# Tuning a minibinder against a putative formaldehyde-activating enzyme

The target is a putative glutathione-dependent formaldehyde-activating enzyme from Alphaproteobacteria, or possibly one domain of it: MTKLTGQCLCGEISFDADGDVPVMANCHCTACRQSTGSAFATLMFMKQTDVNVTGTPKTYQHSSDTGNTMTKSFCGTCGTPMFTQNSAREGMLGLRAGLINEHQEFTPKVNVYTSSKMQATVLDDALPAFEKMPG

The starting design is an 82-residue minibinder: GREEERRKREIEVSIRFRFMGQPSDESEAYWNVEVDSIEELSVDGDTLTAKVKITDKNGRKKTFEADFDDKTILLTSLRIIN

The predicted pose of the binder on its target:
């Protein structure tokens, strides 16, 4: 069981979570790069029912390369990207790891979608890397 | 060796992604399994096969036989064997 807390930049949206984190991953897909303006997104996956969100994020939906509906949640005031959901994995919530106050206790286990990685990004050779999603 | 341990880490990740995000009583038990061991790795053609032993969230032990694409380590089949 893992307790996590976090908030957006302006503090209007916060979360507390208590549950298992089966995977923490660096995702290099184009949508993650575009939605964050960053080289990759680091995500911690949890059951949505283990996460309590205070405040009301705005959402943006888009299609994945495989046709799933992806929902990105963000703060409408400060723009902070916060959560990702995938229609193919109902009940799973991706928390953007950069928001986690308890970040020192976690490290990513994997790099995914390395086929669309920024060329300049250097990967940690100790971590598994998949050109797309594993599993 | 170092290459075998790298393959085991890749196998563990593929197994965990297979079980995530599927709400059901059985999926609930496997949501965050402990992967106890990955053994008996063998390659036949393009297929890597391994025995994967887990402990589920209720402390119950299960053993799977899993097949992967040998090059990419993407899971191609998963079978309970006890």
């Amino acid at each position: 069981m893992t307790k996590l807390t976090g908030q957006c930049l302006c503090g209007e949206i916060s979360f507390d979570a208590d549950g298992d984190v089966p995977v923490m991953a660096n995702c290099h897909c184009t949508a993650c790069r575009q939605s964050t303006g960053s080289a990759f997104a680091t995500l911690m996956f949890m059951k949505q029912t283990d996460v309590n969100v205070t405040g009301t994020p705005k959402t943006y939906q888009h299609s994945s390369d495989t046709g799933n509906t992806m929902t990105k949640s963000f703060c409408g005031t400060c723009g902070t990207p916060m959560f990702t959901q995938n229609s193919a994995r109902e009940g799973m919530l991706g928390l953007r790891a950069g928001l986690i106050n308890e970040h020192q206790e976690f490290t990513p286990k994997v790099n995914v979608y390395t086929s669309s990685k920024m060329q300049a990004t250097v990967l940690d050779d100790a971590l598994p890397a998949f050109e797309k999603m594993p599993g | 060796g170092r290459e075998e341990e790298r393959r085991k880490r890749e196998i563990e990740v593929s197994i965990r992604f297979r079980f995530m995000g599927q709400p059901s009583d059985e999926s609930e038990a496997y949501w965050n399994v402990e992967v106890d061991s990955i053994e008996e790795l063998s390659v036949d053609g393009d297929t890597l096969t391994a025995k994967v032993k887990i402990t589920d969230k209720n402390g119950r032990k299960k053993t799977f036989e899993a097949d992967f694409d040998d090059k990419t380590i993407l899971l191609t089949s998963l079978r309970i064997i006890n």

The binder's first helix lays Val13 and Phe17 across a largely nonpolar surface formed by target Val23, Val110, Pro128, Phe130, Met133 and Pro134. In the loop that follows, binder Met20 rests against target Pro22, Val23, Phe45 and Met92. The second helix sets Trp31 against target Pro22, Met46, Lys47 and Met92, while its Glu28 pairs with that lysine.

All structures and outcomes here are model predictions, and none has been tested at the bench. Each round makes one or more swaps in the working design, the best binder so far, and is judged against it.

## The first helix and neighboring loops

Round 1 tries Gln22Ile, in a binder loop where the glutamine only grazes target Arg89. Carrying this swap, the binder is predicted to bind like the working design. The isoleucine finds no lasting contact, which suggests that neither side chain contributes much, and Gln22 stays.

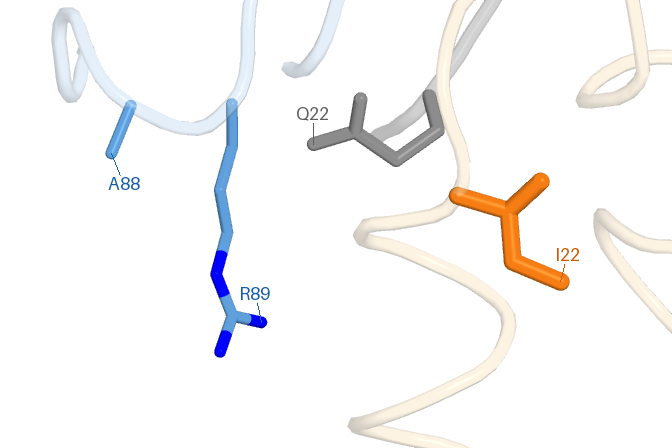
Gln22Ile near target Ala88 and Arg89, with the old side chain gray, the new one orange and target residues blue. Dashes in these pictures mark polar contacts in a single prediction; the text follows the consensus of the predictions, so the two can differ.

Round 2 combines Arg9Ile + Phe17Tyr + Glu28Gln. Binder Arg9 hydrogen-bonds to the backbone of target Ala126, Phe17 lies against target Val23, Val110, Met133 and Pro134, and Glu28 forms the salt bridge to target Lys47. Introducing the three lowers predicted affinity, so they are dropped.

Ile9 now touches target Pro128, and Tyr17 trades target Val110 for Val112 and Arg89. The Ala126 hydrogen bond and the salt bridge are gone. Either loss could be responsible, as could placing a hydroxyl among nonpolar groups.

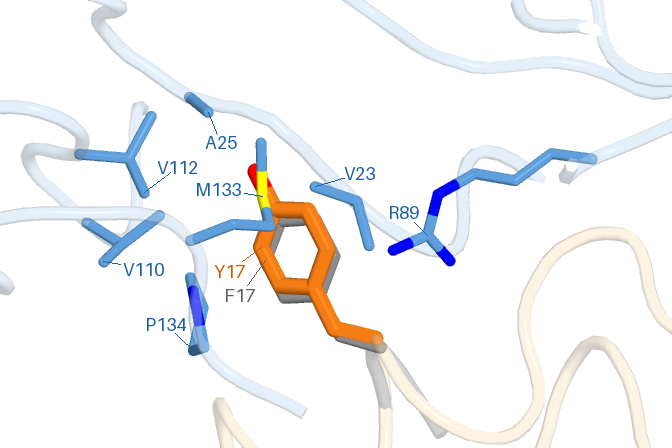
Phe17Tyr among target Val23, Arg89, Val110, Val112, Met133 and Pro134.

Round 3 reverses a charge on the first helix with Glu10Lys, where the glutamate leans on target Pro128. The swap is expected to strengthen the complex, and it joins the working design. The lysine keeps Pro128, reaches target Phe130 and hydrogen-bonds to the backbone of target Ala129, though binder Val13 loses target Pro134. Lysine probably suits this spot because its methylenes can lie along the rings while its amine donates to a carbonyl, which a carboxylate cannot do.

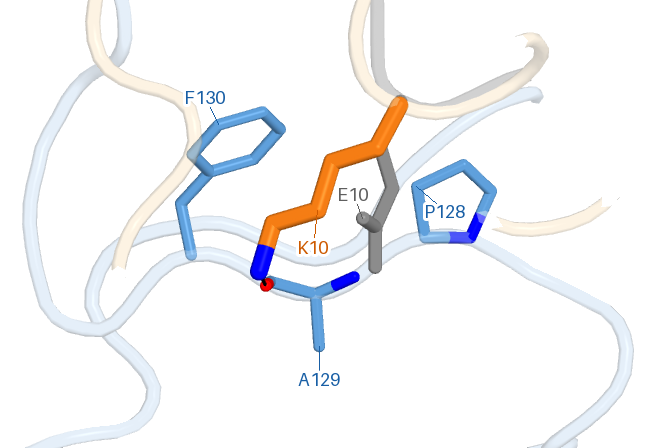
Glu10Lys beside target Pro128, Ala129 and Phe130.

Round 4 makes Arg16Lys farther along the helix, where the arginine rests on target Val23. The predicted outcome is essentially no change in affinity, so Arg16 stays. The lysine touches target Pro22 instead, apparently an even trade between two long, positive side chains.

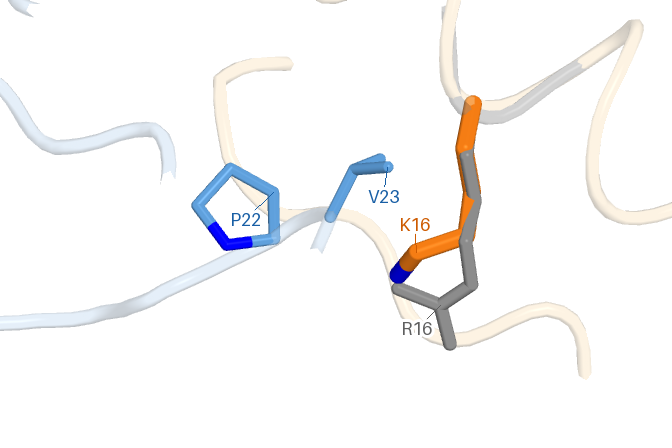
Arg16Lys beside target Pro22 and Val23.

Round 5 tries Leu74Asn, replacing a loop leucine that lies against target Phe130 and Pro134. With asparagine there, modelled binding is about the same, and the swap is not kept. The new side chain only skims the target, while binder Val13 regains target Pro134 and Phe17 loses target Val110. The leucine's packing seems dispensable.

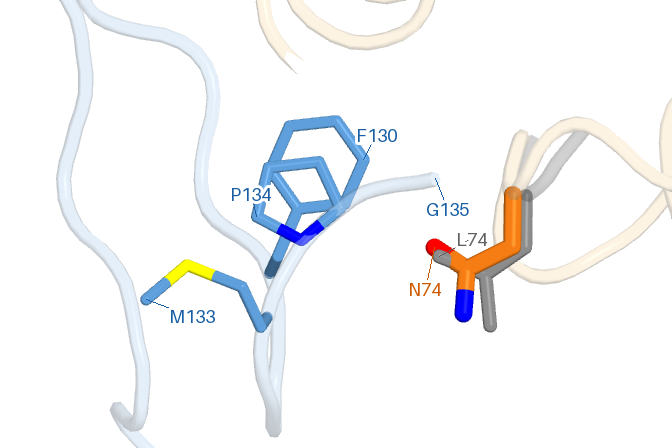
Leu74Asn near target Phe130, Met133, Pro134 and Gly135.

Round 6 is Arg18Phe, at a first-helix position that just brushes Gly135, the last residue of the target chain shown. Introducing the ring leaves predicted affinity where it was, and Arg18 remains. The phenylalanine makes no persistent contact, so its hydrophobic surface presumably goes unused.

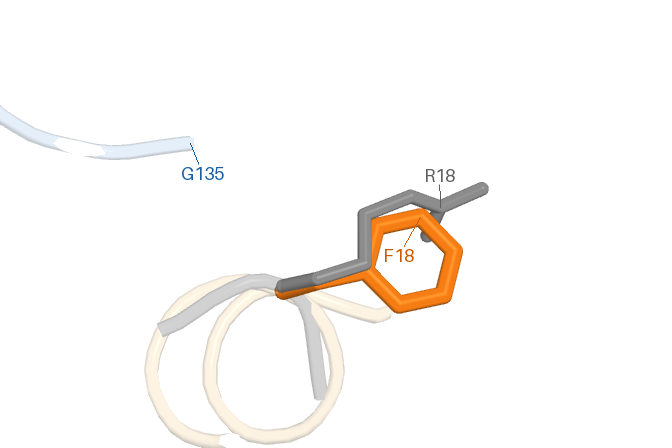
Arg18Phe near target Gly135.

## Across the two helices

Round 7 brings Lys10Gln + Trp31Glu + Lys57Tyr. Binder Lys10 bonds to the backbone of target Ala129, Trp31 covers target Pro22, Met46, Lys47 and Met92, and loop residue Lys57 sits near the like charge of target Lys47. Together the swaps are expected to weaken the complex, and none is kept.

Gln10 retains the packing but not the hydrogen bond, Glu31 hardly reaches the target, and binder Glu28 loses its salt bridge. New contacts from Tyr57 to target Met1 and Asp20 apparently cannot make up the difference.

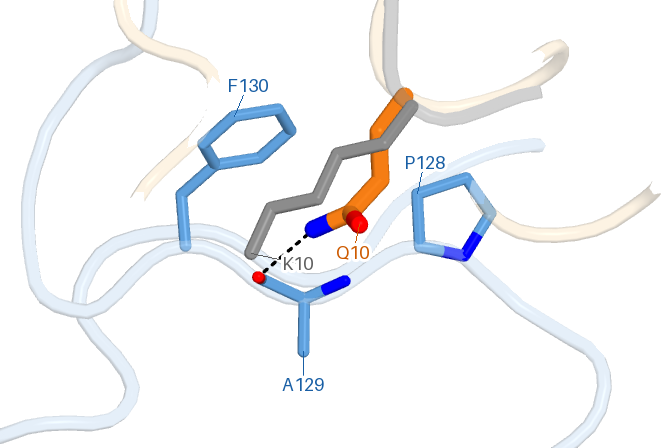
Lys10Gln beside target Pro128, Ala129 and Phe130.

Round 8 enlarges a central ring with Phe17Trp. The phenylalanine touches target Val23, Val110, Met133 and Pro134, and its backbone bonds to target Arg89. The prediction is for about the same affinity, so Phe17 stays. The indole gives up Val110, picks up target Phe45 and Gly135, and preserves the rest. There seems to be room for a larger aromatic, but no reward for it.

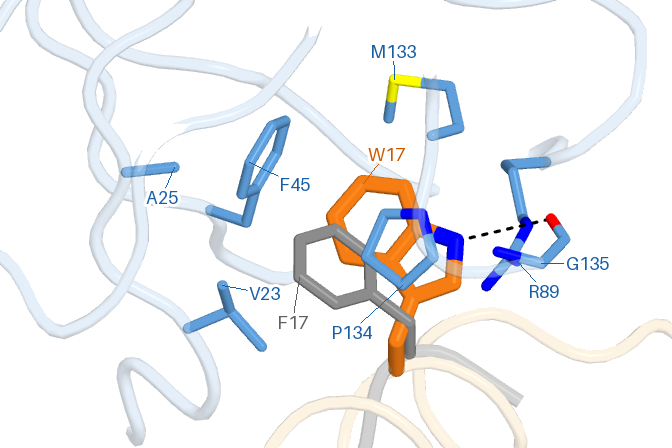
Phe17Trp among target Val23, Phe45, Arg89, Met133, Pro134 and Gly135.

Round 9 tests Arg6His + Trp31Glu + Asn32Glu. Binder Arg6 has no stable partner in the working design, Trp31 occupies its patch around target Met46 and Met92, and the adjoining loop residue Asn32 touches target Asp20 and Pro22. Carrying these swaps, the binder is predicted to bind far worse, and they are discarded.

His6 makes no steady contact either. Glu31 forms a salt bridge with target Lys47, but binder Glu28 loses its own, and both new glutamates lie near target Asp20. Lost aromatic packing compounded by charge repulsion is the likely explanation.

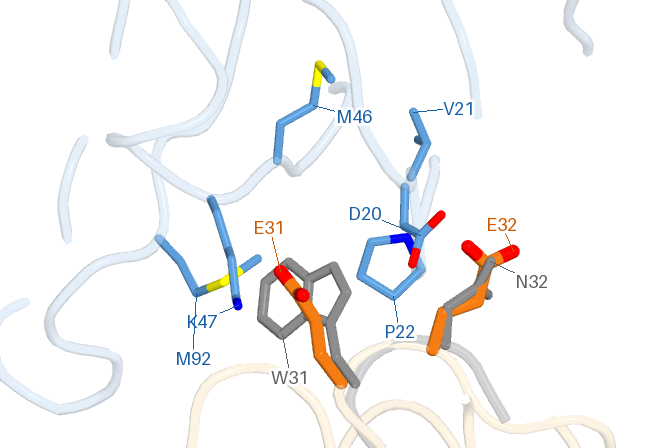
Trp31Glu + Asn32Glu with target Asp20, Val21, Pro22, Met46, Lys47 and Met92.

Round 10 makes Asn32Met alone, at that same contact with target Asp20 and Pro22. Introducing methionine keeps the computed affinity about level, and Asn32 is retained. The new side chain touches the same two residues, so the amide does not appear essential.

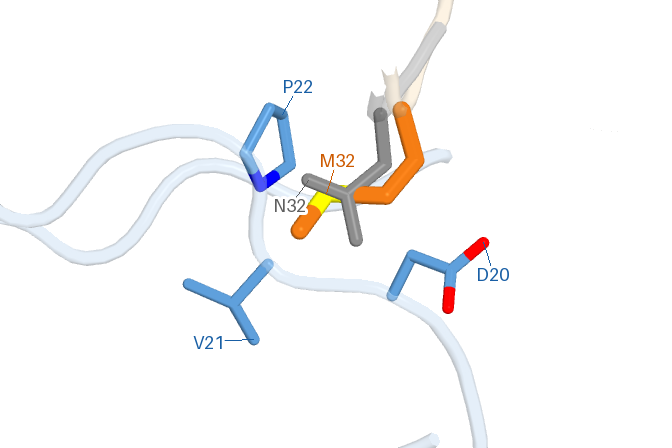
Asn32Met beside target Asp20, Val21 and Pro22.

Round 11 combines Lys10Leu + Arg16Tyr + Trp31Asp. These replace the lysine bonded to target Ala129, the arginine on target Val23 and the indole spanning target Pro22, Met46, Lys47 and Met92. The set is expected to weaken the complex greatly and is left behind.

Leu10 still packs but has no side-chain donor, Tyr16 makes only glancing contacts, and Asp31 offers just a salt bridge to target Lys47. The blame cannot be divided, but an ion pair again looks a poor substitute for the indole's broad face.

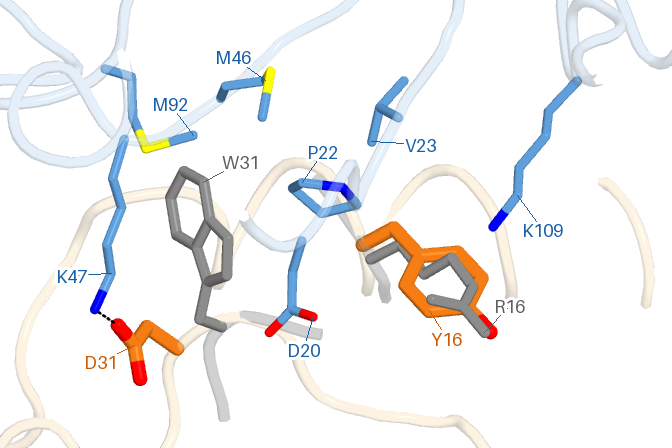
Trp31Asp + Arg16Tyr with target Asp20, Pro22, Val23, Met46, Lys47, Met92 and Lys109.

## The target's C-terminal loop and the surrounding rim

Round 12 tries Val13Leu + Ser14Thr + Ile73Tyr. Binder Val13 sits on target Val110, Pro128 and Phe130. Its helix neighbor Ser14 only brushes target Phe130, Pro134 and Gly135, and loop residue Ile73 scarcely reaches that same Phe130. The predicted outcome is a gain of affinity, and all three are carried forward.

Leu13 keeps the valine's partners, Thr14 settles against Pro134 and Gly135, and Tyr73 lies on Phe130 while making a main-chain hydrogen bond with Gly135. Binder Arg9 and Met20 gain hydrogen bonds to target Ala126 and Arg89 respectively, and Phe17 reaches target Val112, although binder Leu74 loses its packing. The larger side chains probably fill the interface better, but no single swap can claim the gain.

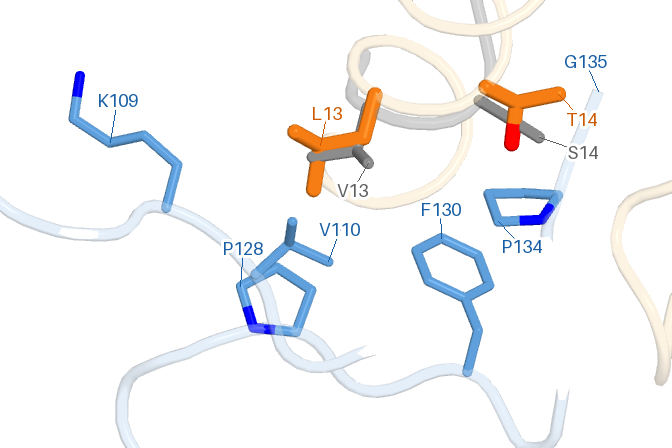
Val13Leu + Ser14Thr with target Val110, Pro128, Phe130, Pro134 and Gly135.

Round 13 makes Lys10Tyr + Trp31Ile + Asn32Gly. Binder Lys10 now contacts target Ala129 and Phe130, while Trp31 and Asn32 together cover target Asp20, Pro22, Met46, Lys47 and Met92. With these swaps, the binder is modelled to bind far worse than the working design, which stands.

Tyr10 preserves the bond to Ala129, but Ile31 touches only Lys47 and Gly32 has no lasting contact. Binder Tyr73 also loses its bond to target Gly135. The stripped patch around position 31 is the likelier culprit, hinting that breadth matters there as well as hydrophobicity.

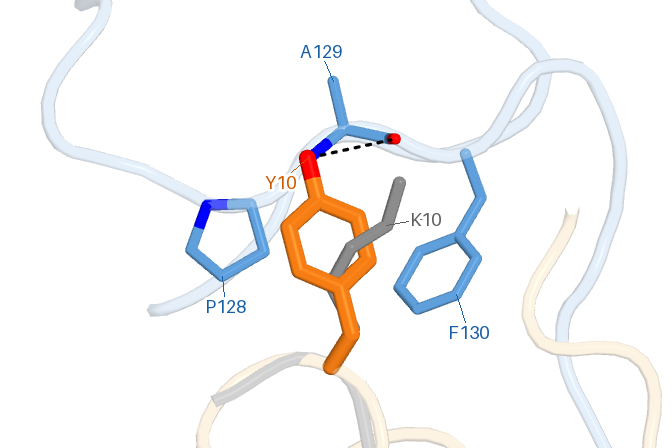
Lys10Tyr beside target Pro128, Ala129 and Phe130.

Round 14 is Leu75Thr, where the loop leucine lies against target Gly135 and shares a main-chain hydrogen bond with it. Introducing threonine raises predicted affinity, and the swap is kept. The main-chain bond persists, and a hydrogen bond from the new side chain to the glycine's backbone replaces the packing. A small hydroxyl-bearing residue plausibly matches this polar chain end better than leucine does.

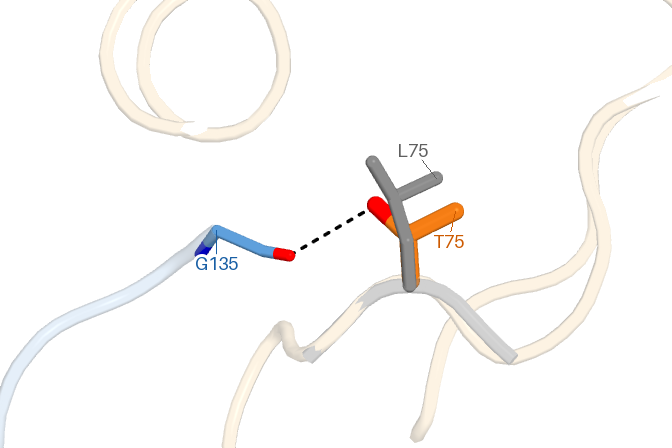
Leu75Thr beside target Gly135.

Round 15 tries Lys62Arg on the binder's fourth strand, where the lysine has no regular contact with the target. The complex is expected to be about as strong as before, so Lys62 stays. The arginine finds no partner either, and a salt bridge that appears between binder Lys57 and target Asp20 brings no evident benefit.

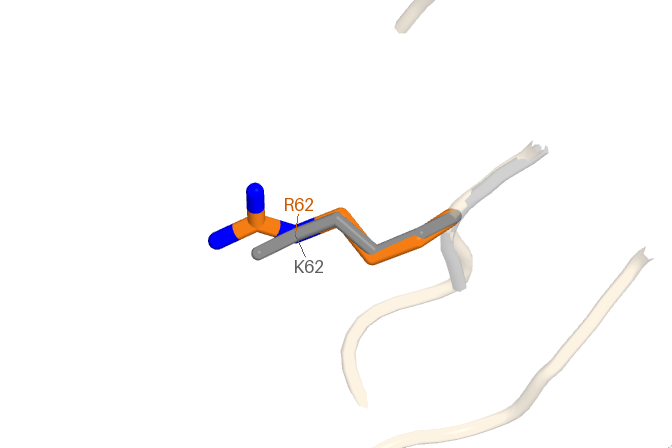
Lys62Arg, with no target residue close enough to draw.

Round 16 combines Leu13Ile + Arg18Phe + Leu74Asn. Binder Leu13 touches target Val110, Pro128 and Phe130, Arg18 by now both rests on and hydrogen-bonds to target Gly135, and Leu74 merely skims the target's tail. The prediction is a loss of affinity, and the set is dropped.

Ile13 misses Pro128, Phe18 touches Gly135 without bonding to it, and Asn74 stays marginal. Binder Phe17 also exchanges target Val110 and Val112 for Phe45. Arg18Phe and Leu74Asn were each neutral earlier, which casts suspicion on Leu13Ile, but Arg18 now has more to lose.

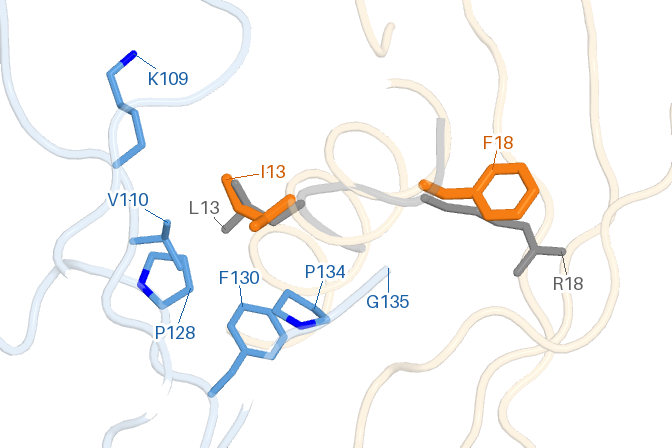
Leu13Ile + Arg18Phe with target Val110, Pro128, Phe130, Pro134 and Gly135.

Round 17 makes Gly21Asn in the loop after the first helix, where the glycine lightly touches target Ala88, Arg89 and Glu90. Carrying asparagine, the binder is predicted to bind worse, so Gly21 stays. Asn21 lies against Arg89 and hydrogen-bonds to it, but binder Phe17 loses both its backbone bond to that arginine and its contact with target Val112. The added side chain seems to disturb a better arrangement than the one it creates.

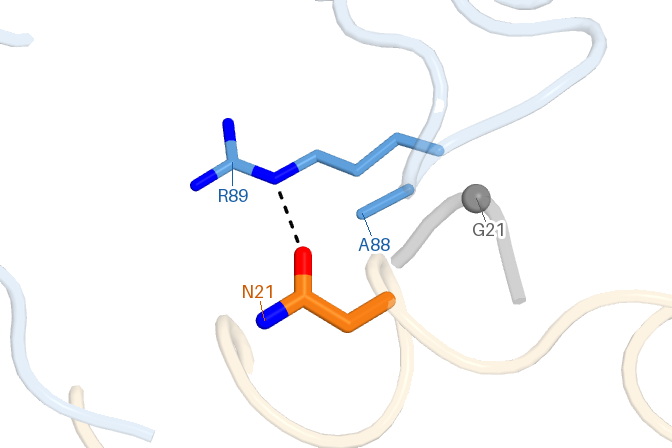
Gly21Asn near target Ala88 and Arg89, with the old binder laid onto the new pose.

Round 18 tests Leu13Ile + Tyr73Ile + Leu74Asn. Binder Leu13 spans target Val110, Pro128 and Phe130, Tyr73 holds target Phe130 and Gly135, and Leu74 is only loosely engaged. Introducing the three lowers computed affinity, and they are not adopted.

Ile13 again misses Pro128, and binder Phe17 again leaves target Val110 and Val112. Ile73 just grazes Phe130 and lacks the main-chain bond. Asn74 gains packing and a hydrogen bond at Gly135, apparently too little to offset those losses.

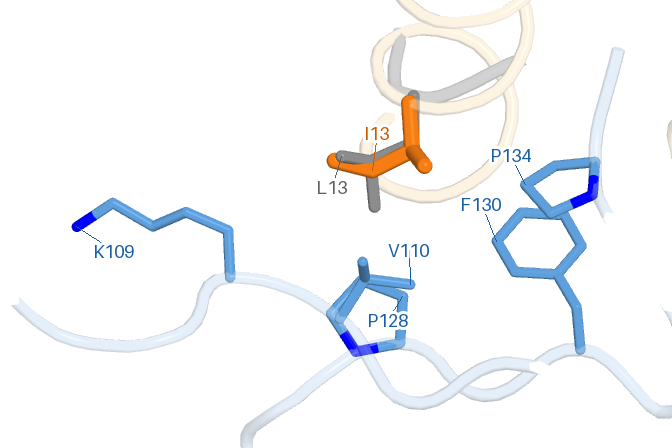
Leu13Ile among target Lys109, Val110, Pro128, Phe130 and Pro134.

Round 19 makes Arg2Lys at the start of the first helix, where the arginine has no persistent target contact. The swap is expected to leave the strength of the complex unchanged, and Arg2 stays. The lysine is equally unengaged, and a new hydrogen bond between binder Asn32 and target Asp20 makes no apparent difference.

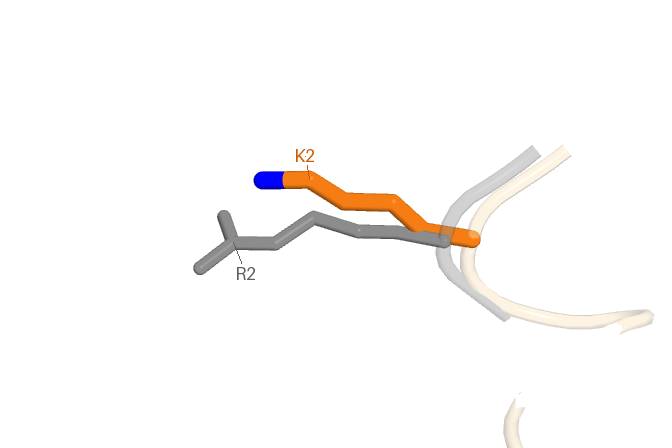
Arg2Lys, with no target residue near enough to show.

## The whole interface

The best design carries Glu10Lys + Val13Leu + Ser14Thr + Ile73Tyr + Leu75Thr. It is predicted to bind far better than the starting design, with a confidently modelled interface.

Its sequence is: GREEERRKRKIELTIRFRFMGQPSDESEAYWNVEVDSIEELSVDGDTLTAKVKITDKNGRKKTFEADFDDKTYLTTSLRIIN

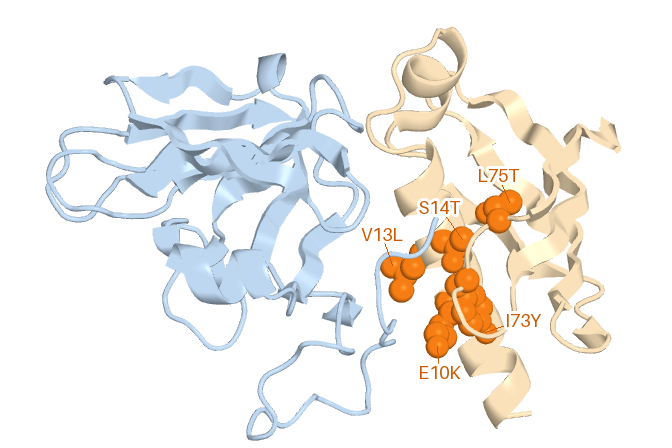
The final complex, with the target pale blue, the binder pale orange and side chains that differ from the start as orange spheres.

The predictions favor a nonpolar core built from binder positions 13, 17, 20 and 31. Leucine at 13 spans target Val110, Pro128 and Phe130, whereas both combinations with isoleucine fare worse. Position 17 takes phenylalanine or tryptophan about equally well, and Met20, never varied, covers target Phe45 and Met92. The broad ring of Trp31 looks worth preserving, since every set that removes it loses predicted affinity, although it is never swapped alone.

Around that core, the models favor hydrogen bonds to the backbone of the target's C-terminal loop. Lysine at binder position 10, reaching target Ala129, and threonine at 75, reaching target Gly135, have the clearest support, because each helps as a single swap. Binder Arg9 and Arg18 add similar bonds, and Thr14 and Tyr73 pack along the same loop.

The predictions argue against acidic residues at binder positions 31 and 32, near target Asp20, and for keeping glycine at 21 and the salt bridge from Glu28 to target Lys47. Single swaps at binder positions 2, 22 and 62, which have little or no contact, make little difference. Above all, the models favor new contacts that leave the core packing and backbone hydrogen bonds intact.